The target is a tetratricopeptide TPR_1 repeat-containing protein from Hallella multisaccharivorax.

Target sequence: MGNMLLNEKKNTEDALKYFNKVLEYHPDNAVALANIGVAMTKQSNYDDAIIFFAKSIKADSKYANGYHGLALCYYNLQDYQKAFDISQDGLHKSVMSPENPNVYSQLCQLSINSAQHIVKNTDYSEVRNSIIDEL

Starting minibinder: SNKDMADAIDAMFVRLYQQGYISKKEARKRLKKVDKAREKIENGGDPEEISDELAELFQVIMDIMPANQ

This is the structural model for those sequences.
């Protein structure tokens, strides 16, 4: 049924209003910044979402959802190298959140998916061969 | 699948080398282990044993990225 799709769109708009209100009082709230990023991602506005996820990580460098959101934005823009690097940063620097207990698994999967795209790059094969072959 | 995981781990070690986290010698050692896992896949080796080997290599990756010093 279309009820869920309609509610998701309205819920995205309502979420933006709420978290923008939170930012008026708490401009450095990492959760609010990341959730604005999520809302923008759902609108396919990856460039603006990147800005908010980056601010979320700056506000709380241990907040895993900031890293996952940022890496996912770059993945959707087909910048697989940045997606890989950011998801690895998240795996090493962040702490699991009760709000998203699967975020570690999501970061792992995003790292793997990004790497699969990277290995198909011609420049990758040349670098790999230089590592393996001393001569 | 184990093949997909091996490819991802391969890329992760190459990238760690490019970023300066590991030496060329260390990267070569780890990539050769990935290649050995690929040989076992190609030769019909036990998928669970291969998965365990790949998981160990993935854990090495996770342990290699310490905080910048």
């Amino acid at each position: 049924m279309g009820n869920m799709l309609l509610n998701e769109k309205k819920n995205t708009e309502d979420a933006l209003k709420y978290f923008n209100k939170v930012l008026e009082y708490h401009p450095d709230n990492a959760v609010a910044l990341a959730n604005i990023g999520v809302a923008m991602t759902k609108q396919s506005n990856y460039d603006d979402a990147i800005i908010f996820f980056a601010k979320s990580i700056k506000a709380d460098s241990k907040y895993a959802n900031g890293y996952h959101g940022l890496a996912l934005c770059y993945y959707n823009l087909q910048d697989y190298q940045k997606a890989f690097d950011i998801s690895q940063d998240g795996l090493h620097k962040s702490v699991m959140s009760p709000e998203n207990p699967n975020v570690y698994s999501q970061l792992c999967q995003l790292s793997i998916n990004s790497a699969q795209h990277i290995v198909k790059n011609t420049d990758y094969s040349e670098v790999r061969n230089s590592i393996i072959d001393e001569l | 699948s184990n093949k997909d995981m091996a490819d991802a781990i391969d890329a992760m070690f190459v990238r760690l080398y490019q970023q300066g986290y590991i030496s060329k010698k260390e990267a070569r050692k780890r990539l050769k282990k990935v290649d050995k896992a690929r040989e076992k896949i190609e030769n019909g080796g036990d998928p669970e044993e291969i998965s365990d080997e790949l998981a160990e290599l993935f854990q090495v990756i996770m342990d290699i990225m310490p905080a910048n010093q």

Every structure and outcome here is computed, and none is measured.

## Mutant 1: D10A and Q18R

The binder's Asp10 hydrogen-bonds to target Tyr124 and forms a salt bridge with Arg128, while its Gln18 touches target Val127. Is the predicted effect of D10A plus Q18R on affinity positive, negative, or null?

Strongly negative. No reliable pose emerges. Losing the aspartate's polar contacts is a plausible cause, but neither substitution is tested alone.

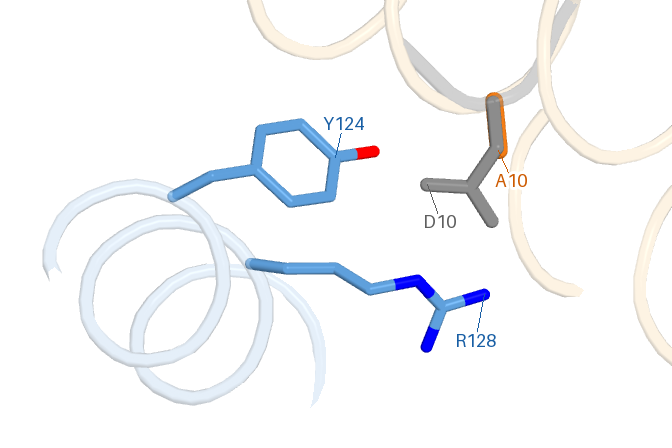
D10A laid onto the earlier pose near target Tyr124 and Arg128, with the old side chain gray, the new one orange and target residues blue. The close-ups each come from a single predicted structure, whose polar contacts are dashed; the text counts only contacts that most of the models share.

## Mutant 2: M65R

Met65, in a binder loop, lies against target Gln88 and His92. What would you expect from M65R?

Expect stronger binding, probably. Arg65 keeps only the His92 contact, while binder Ala11 gains target Ile118 and Val119. Arginine may suit these polar surroundings, though its own contacts do not explain the gain. M65R is carried forward.

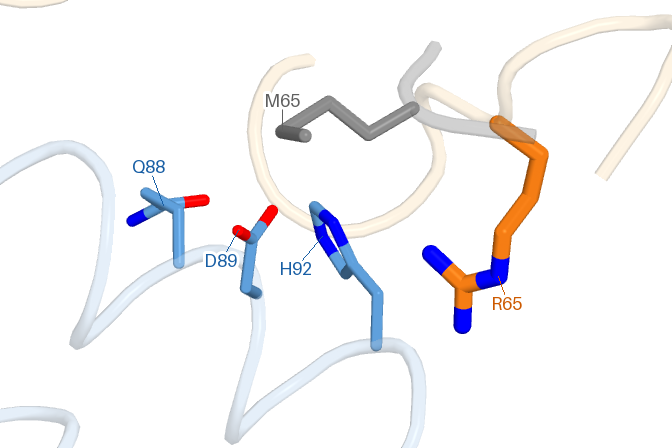
M65R beside target Gln88, Asp89 and His92.

## Mutant 3: L31R

Leu31, on the binder's second helix, rests against target Ile131 and Ile132. Would L31R hurt the binder's grip?

Yes, predicted binding is far weaker than for the best design so far. The mutant cannot be placed with confidence, probably because a charged group fits poorly against two hydrophobic side chains.

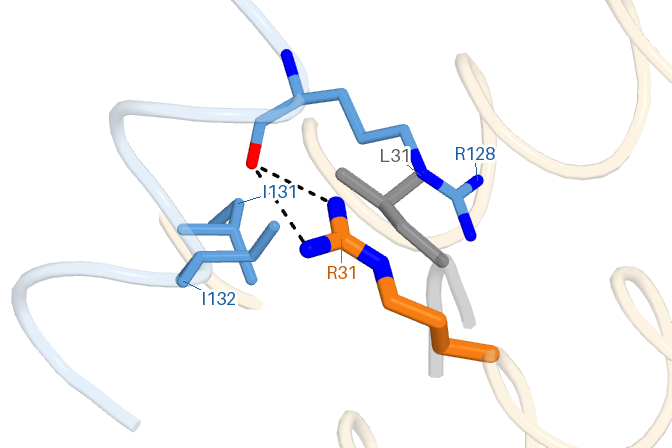
L31R with target Arg128, Ile131 and Ile132.

## Mutant 4: K24W

On the same helix, Lys24 hydrogen-bonds to the backbone of target Ser130 and touches Ile131. Does K24W make a better binder, a worse one, or an equivalent?

A worse one, as modelled. Trp24 still meets Ile131 but loses the hydrogen bond, and its extra bulk apparently does not compensate.

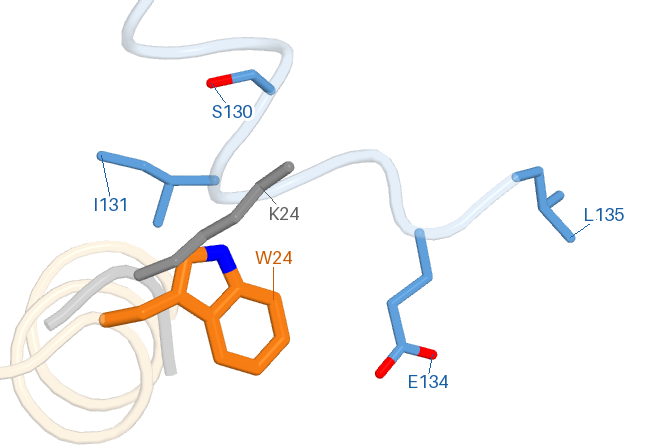
K24W near target Ser130, Ile131 and Glu134.

## Mutant 5: R15W

Arg15, on the binder's first helix, hydrogen-bonds to target Gln81, leans on Phe84 and forms a salt bridge with Asp85. Is R15W expected to increase affinity?

Yes, a large increase is expected. Trp15 spreads across target Phe84, Asp85, Gln88, Asp89 and His92, suggesting that broad aromatic packing outweighs the lost polar bonds. R15W joins M65R in the best design so far.

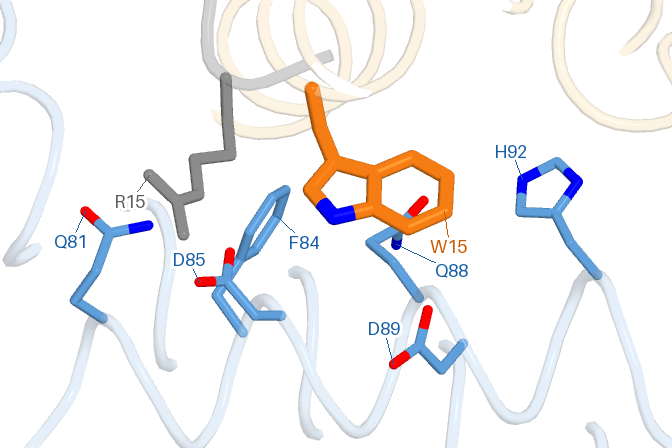
R15W among target Gln81, Phe84, Asp85, Gln88, Asp89 and His92.

## Mutant 6: A27G

Ala27, on the binder's second helix, only grazes target Ile131. Is the effect of A27G on affinity positive, negative, or null?

Roughly null, by prediction. Gly27 makes the same faint contact, so the methyl group probably adds little. The design keeps alanine.

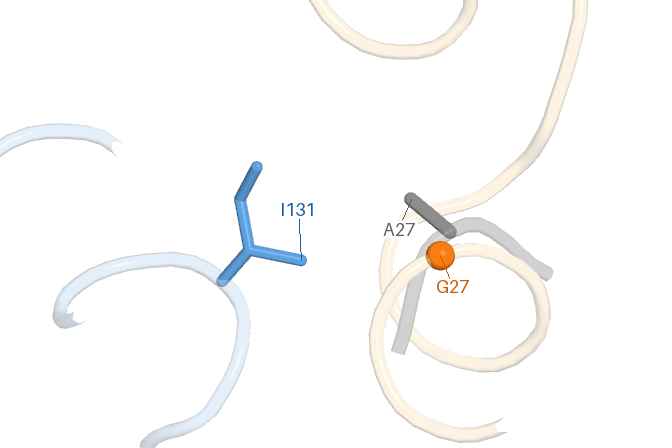
A27G next to target Ile131.

## Mutant 7: D7Y

Asp7, on the binder's first helix, contacts target Val119. What would you expect if D7Y were applied?

Expect much weaker binding. Tyr7 still contacts Val119, but binder Trp15 loses target Asp89, and binder Leu31 loses a backbone hydrogen bond to target Arg128. The larger ring may disturb the fit elsewhere.

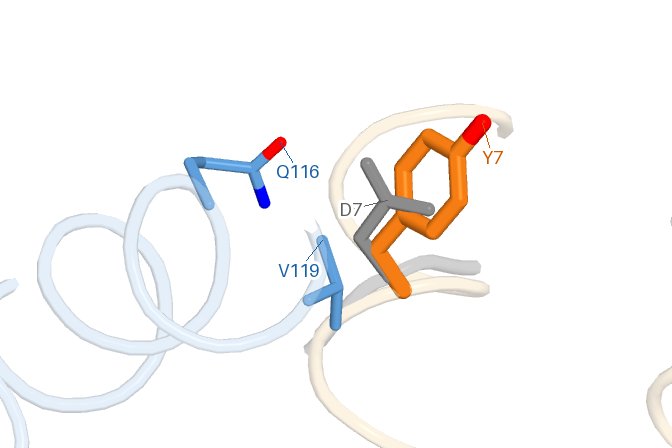
D7Y with target Gln116 and Val119.

## Mutant 8: A8G and W15Y

Binder Ala8 sits against target Ile112, and binder Trp15 covers the target patch between Phe84 and His92. Would A8G with W15Y hurt the binder's grip?

No, the pair is predicted to improve it. The pose shifts: Tyr15 hydrogen-bonds to target Gln81 and nestles against Phe84, Ala115, Ile118 and Val119, while Gly8 skims target Ile112 and Gln116. Tyrosine offers both a ring and a hydroxyl, and glycine may make room for the shift, but their shares cannot be separated. Both are carried forward.

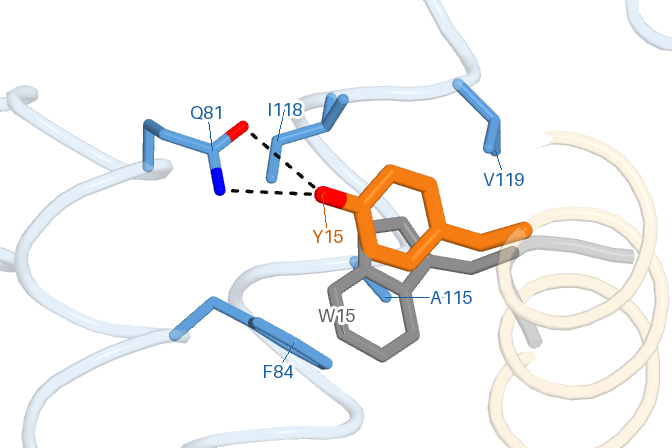
W15Y, with the old binder laid onto the new pose, among target Gln81, Phe84, Ala115, Ile118 and Val119.

## Mutant 9: D7Y in the shifted pose

Binder Asp7 now just brushes target Gln116. Evaluate D7Y here: better binder, worse binder, or equivalent?

A worse binder is predicted. Tyr7 presses more closely on Gln116, while binder Pro66 loses target Gln88. The contacts offer no clear explanation, but tyrosine is disfavored in both poses.

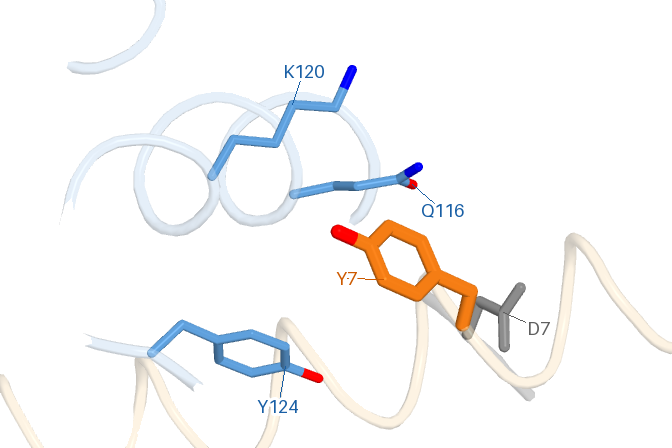
D7Y near target Gln116, Lys120 and Tyr124.

## Mutant 10: Q18E

Gln18, on the binder's first helix, touches target Val127. Is Q18E expected to increase affinity?

No, little change is expected. Glu18 is similar in shape and keeps the contact, which seems indifferent to the added charge. Gln18 stays.

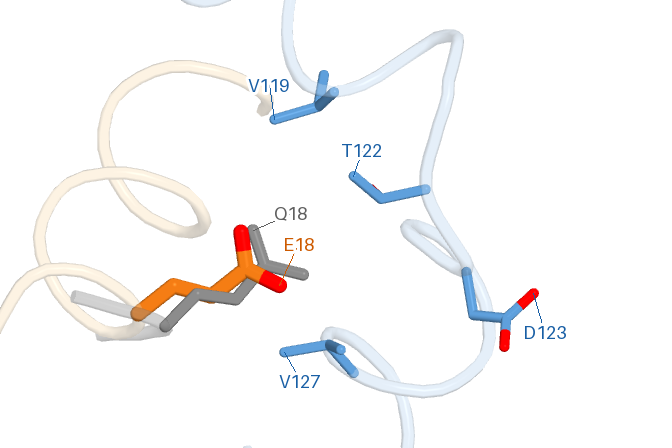
Q18E beside target Thr122, Asp123 and Val127.

## Mutant 11: K3L

Lys3, near the start of the binder's first helix, has no lasting contact with the target. Is the effect of K3L on affinity positive, negative, or null?

The computed effect is about null. Leu3 finds no steady partner either, presumably because it lies outside the interface. It is not adopted.

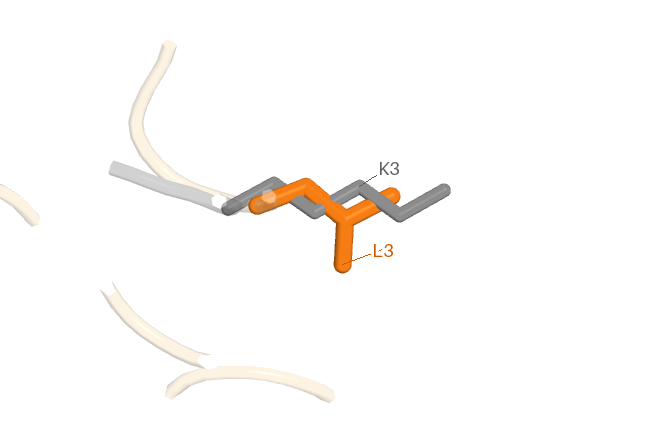
K3L, with no target residue close enough to draw.

## Mutant 12: P66F

Pro66, in the loop after the binder's third helix, rests on target Gln88. What would you expect from P66F?

Expect weaker binding, most likely. Phe66 reaches target His92 as well as Gln88, but binder Tyr15 loses target Ala115 and Val119. The local gain may cost a better fit elsewhere.

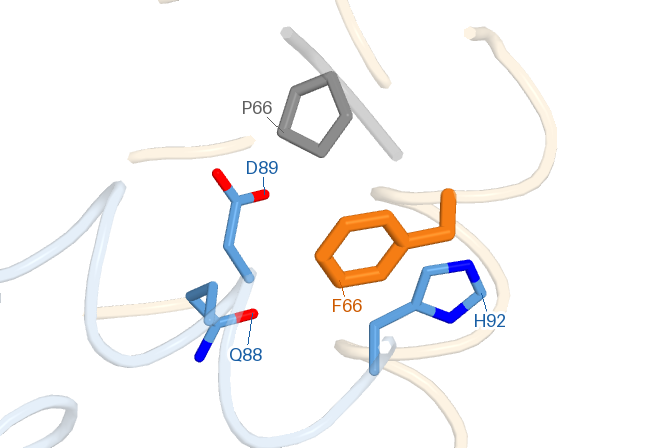
P66F, with the old binder laid onto the new pose, near target Gln88, Asp89 and His92.

## Mutant 13: Y17L

Tyr17, on the binder's first helix, spans target Val127 and Ile131. Would Y17L hurt the binder's grip?

Yes, modelled binding weakens greatly. Leu17 reaches only Ile131, and binder Tyr15 again loses Ala115 and Val119. Although hydrophobic, leucine appears too short to replace the ring.

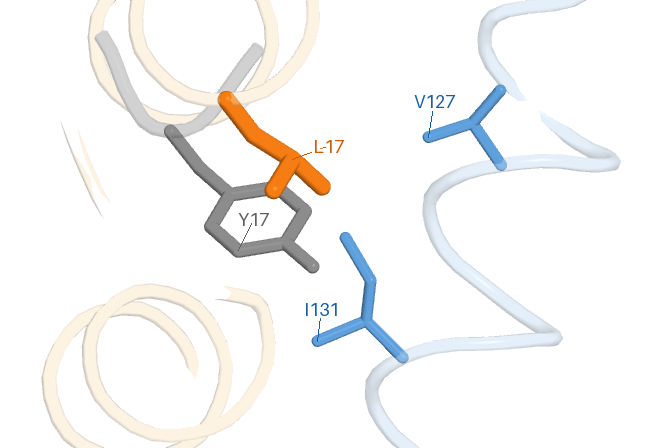
Y17L with target Val127 and Ile131.

## Mutant 14: V14T and R28L

Binder Val14 fits among target Tyr124, Val127 and Arg128. Binder Arg28 lies along target Ile131 and Ile132, hydrogen-bonds to the Ile131 backbone and forms a salt bridge with Glu134. Is the binder with V14T and R28L better, worse, or equivalent?

It is predicted to be far worse. Thr14 keeps valine's neighbors, Leu28 retains only the isoleucine packing, and binder Asp10 loses its hydrogen bond to Tyr124. A hydroxyl in a largely hydrophobic spot, the loss of arginine's polar contacts, or both could be responsible.

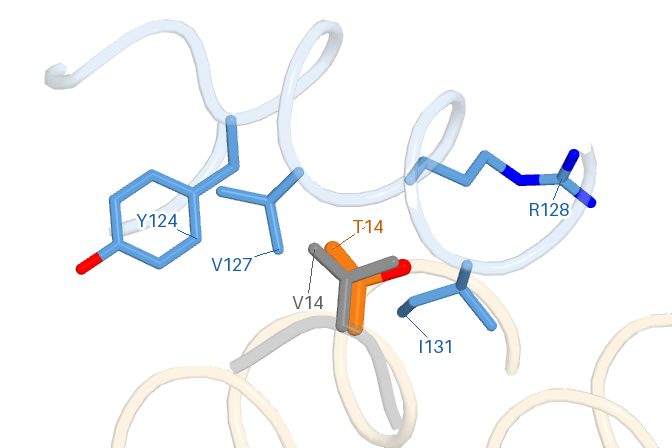
V14T among target Tyr124, Val127, Arg128 and Ile131.

## Mutant 15: Y15F and P66G

Binder Tyr15 hydrogen-bonds to target Gln81 and contacts Phe84, Ala115, Ile118 and Val119, while binder Pro66 touches target Gln88. Is Y15F with P66G expected to increase affinity?

No, a large decrease is expected. Phe15 touches Gln81, Phe84 and Ile118 without the hydrogen bond, and Gly66 merely grazes target His92. The missing hydroxyl or a floppier loop may matter, but neither is isolated.

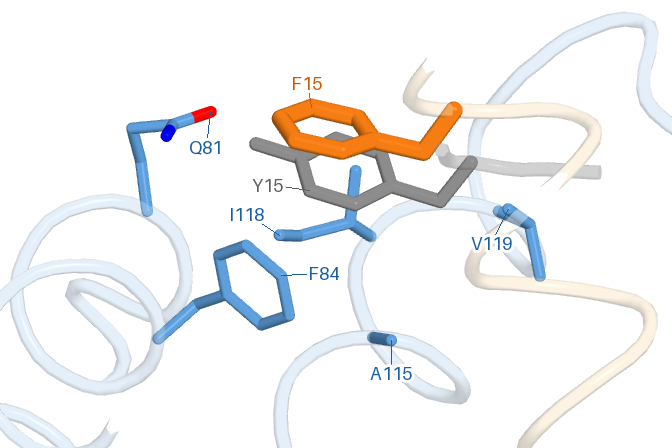
Y15F with target Gln81, Phe84, Ala115, Ile118 and Val119.

## Mutant 16: R28K

Binder Arg28 engages target Ile131, Ile132 and Glu134. Is the effect of R28K on affinity positive, negative, or null?

Close to null, in the prediction. Lys28 touches only Ile132, so the salt bridge and hydrogen bond look dispensable. Mutant 14 may therefore have suffered from Thr14, or from losing the positive charge at position 28. Arg28 is retained.

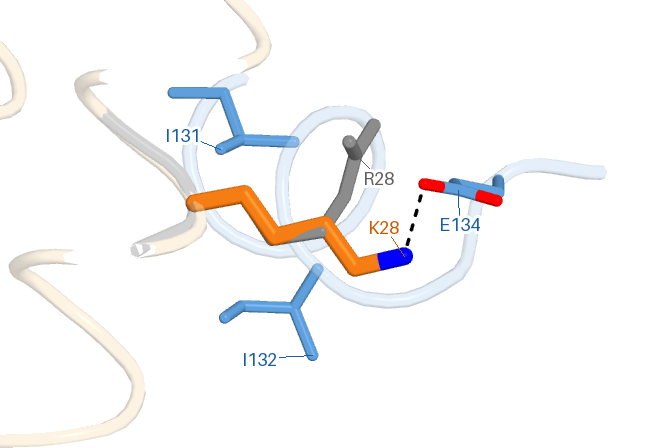
R28K beside target Ile131, Ile132 and Glu134.

## Mutant 17: E48K and F58L

On the binder's third helix, Glu48 has no stable target partner, while Phe58 covers target Ser105, Cys108, Gln109 and Ile112. What would you expect from E48K with F58L?

Expect much weaker binding. Lys48 also lacks a partner, and Leu58 keeps only Cys108. Lost aromatic packing is the likelier cause, although the charge reversal cannot be excluded.

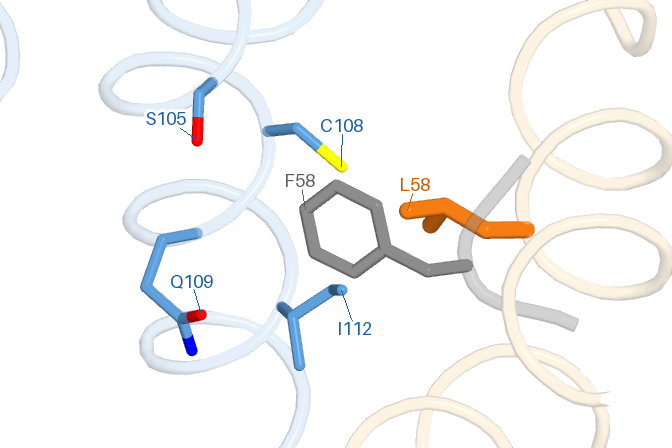
F58L near target Ser105, Cys108, Gln109 and Ile112.

## What this target wants

The best design overall carries A8G, R15Y and M65R, and is predicted to bind far better than the start.

Its sequence: SNKDMADGIDAMFVYLYQQGYISKKEARKRLKKVDKAREKIENGGDPEEISDELAELFQVIMDIRPANQ

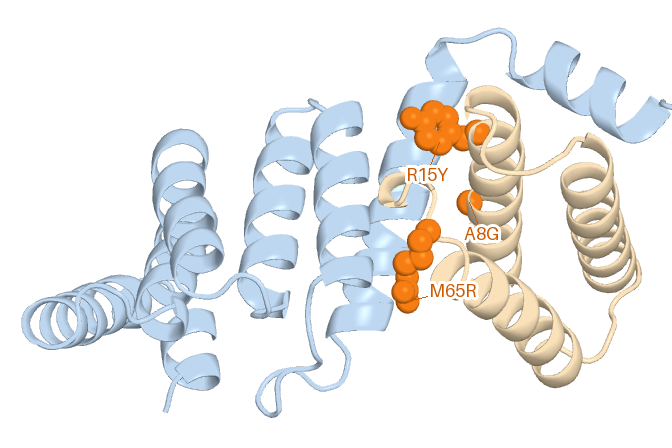
The final complex, with the target pale blue, the binder pale orange and side chains that differ from the start as orange spheres.

The predictions favor an aromatic residue at binder position 15 against target Phe84, best of all tyrosine bonded to target Gln81 and accompanied by binder Gly8. They also favor Tyr17 and hydrophobic Leu31 around target Ile131, and Arg65 and Pro66 beside target His92 and Gln88. Paired substitutions suggest, less firmly, keeping acidic Asp10 and nonpolar Val14 by target Tyr124 and Arg128, and the Phe58 ring over target Cys108 and Ile112.

Binder positions 3, 18 and 27 tolerate the single substitutions tried, and position 28 accepts lysine. The predictions argue against arginine at 31, shrinking the ring at 17 to leucine, and adding bulky aromatics at 7, 24 or 66.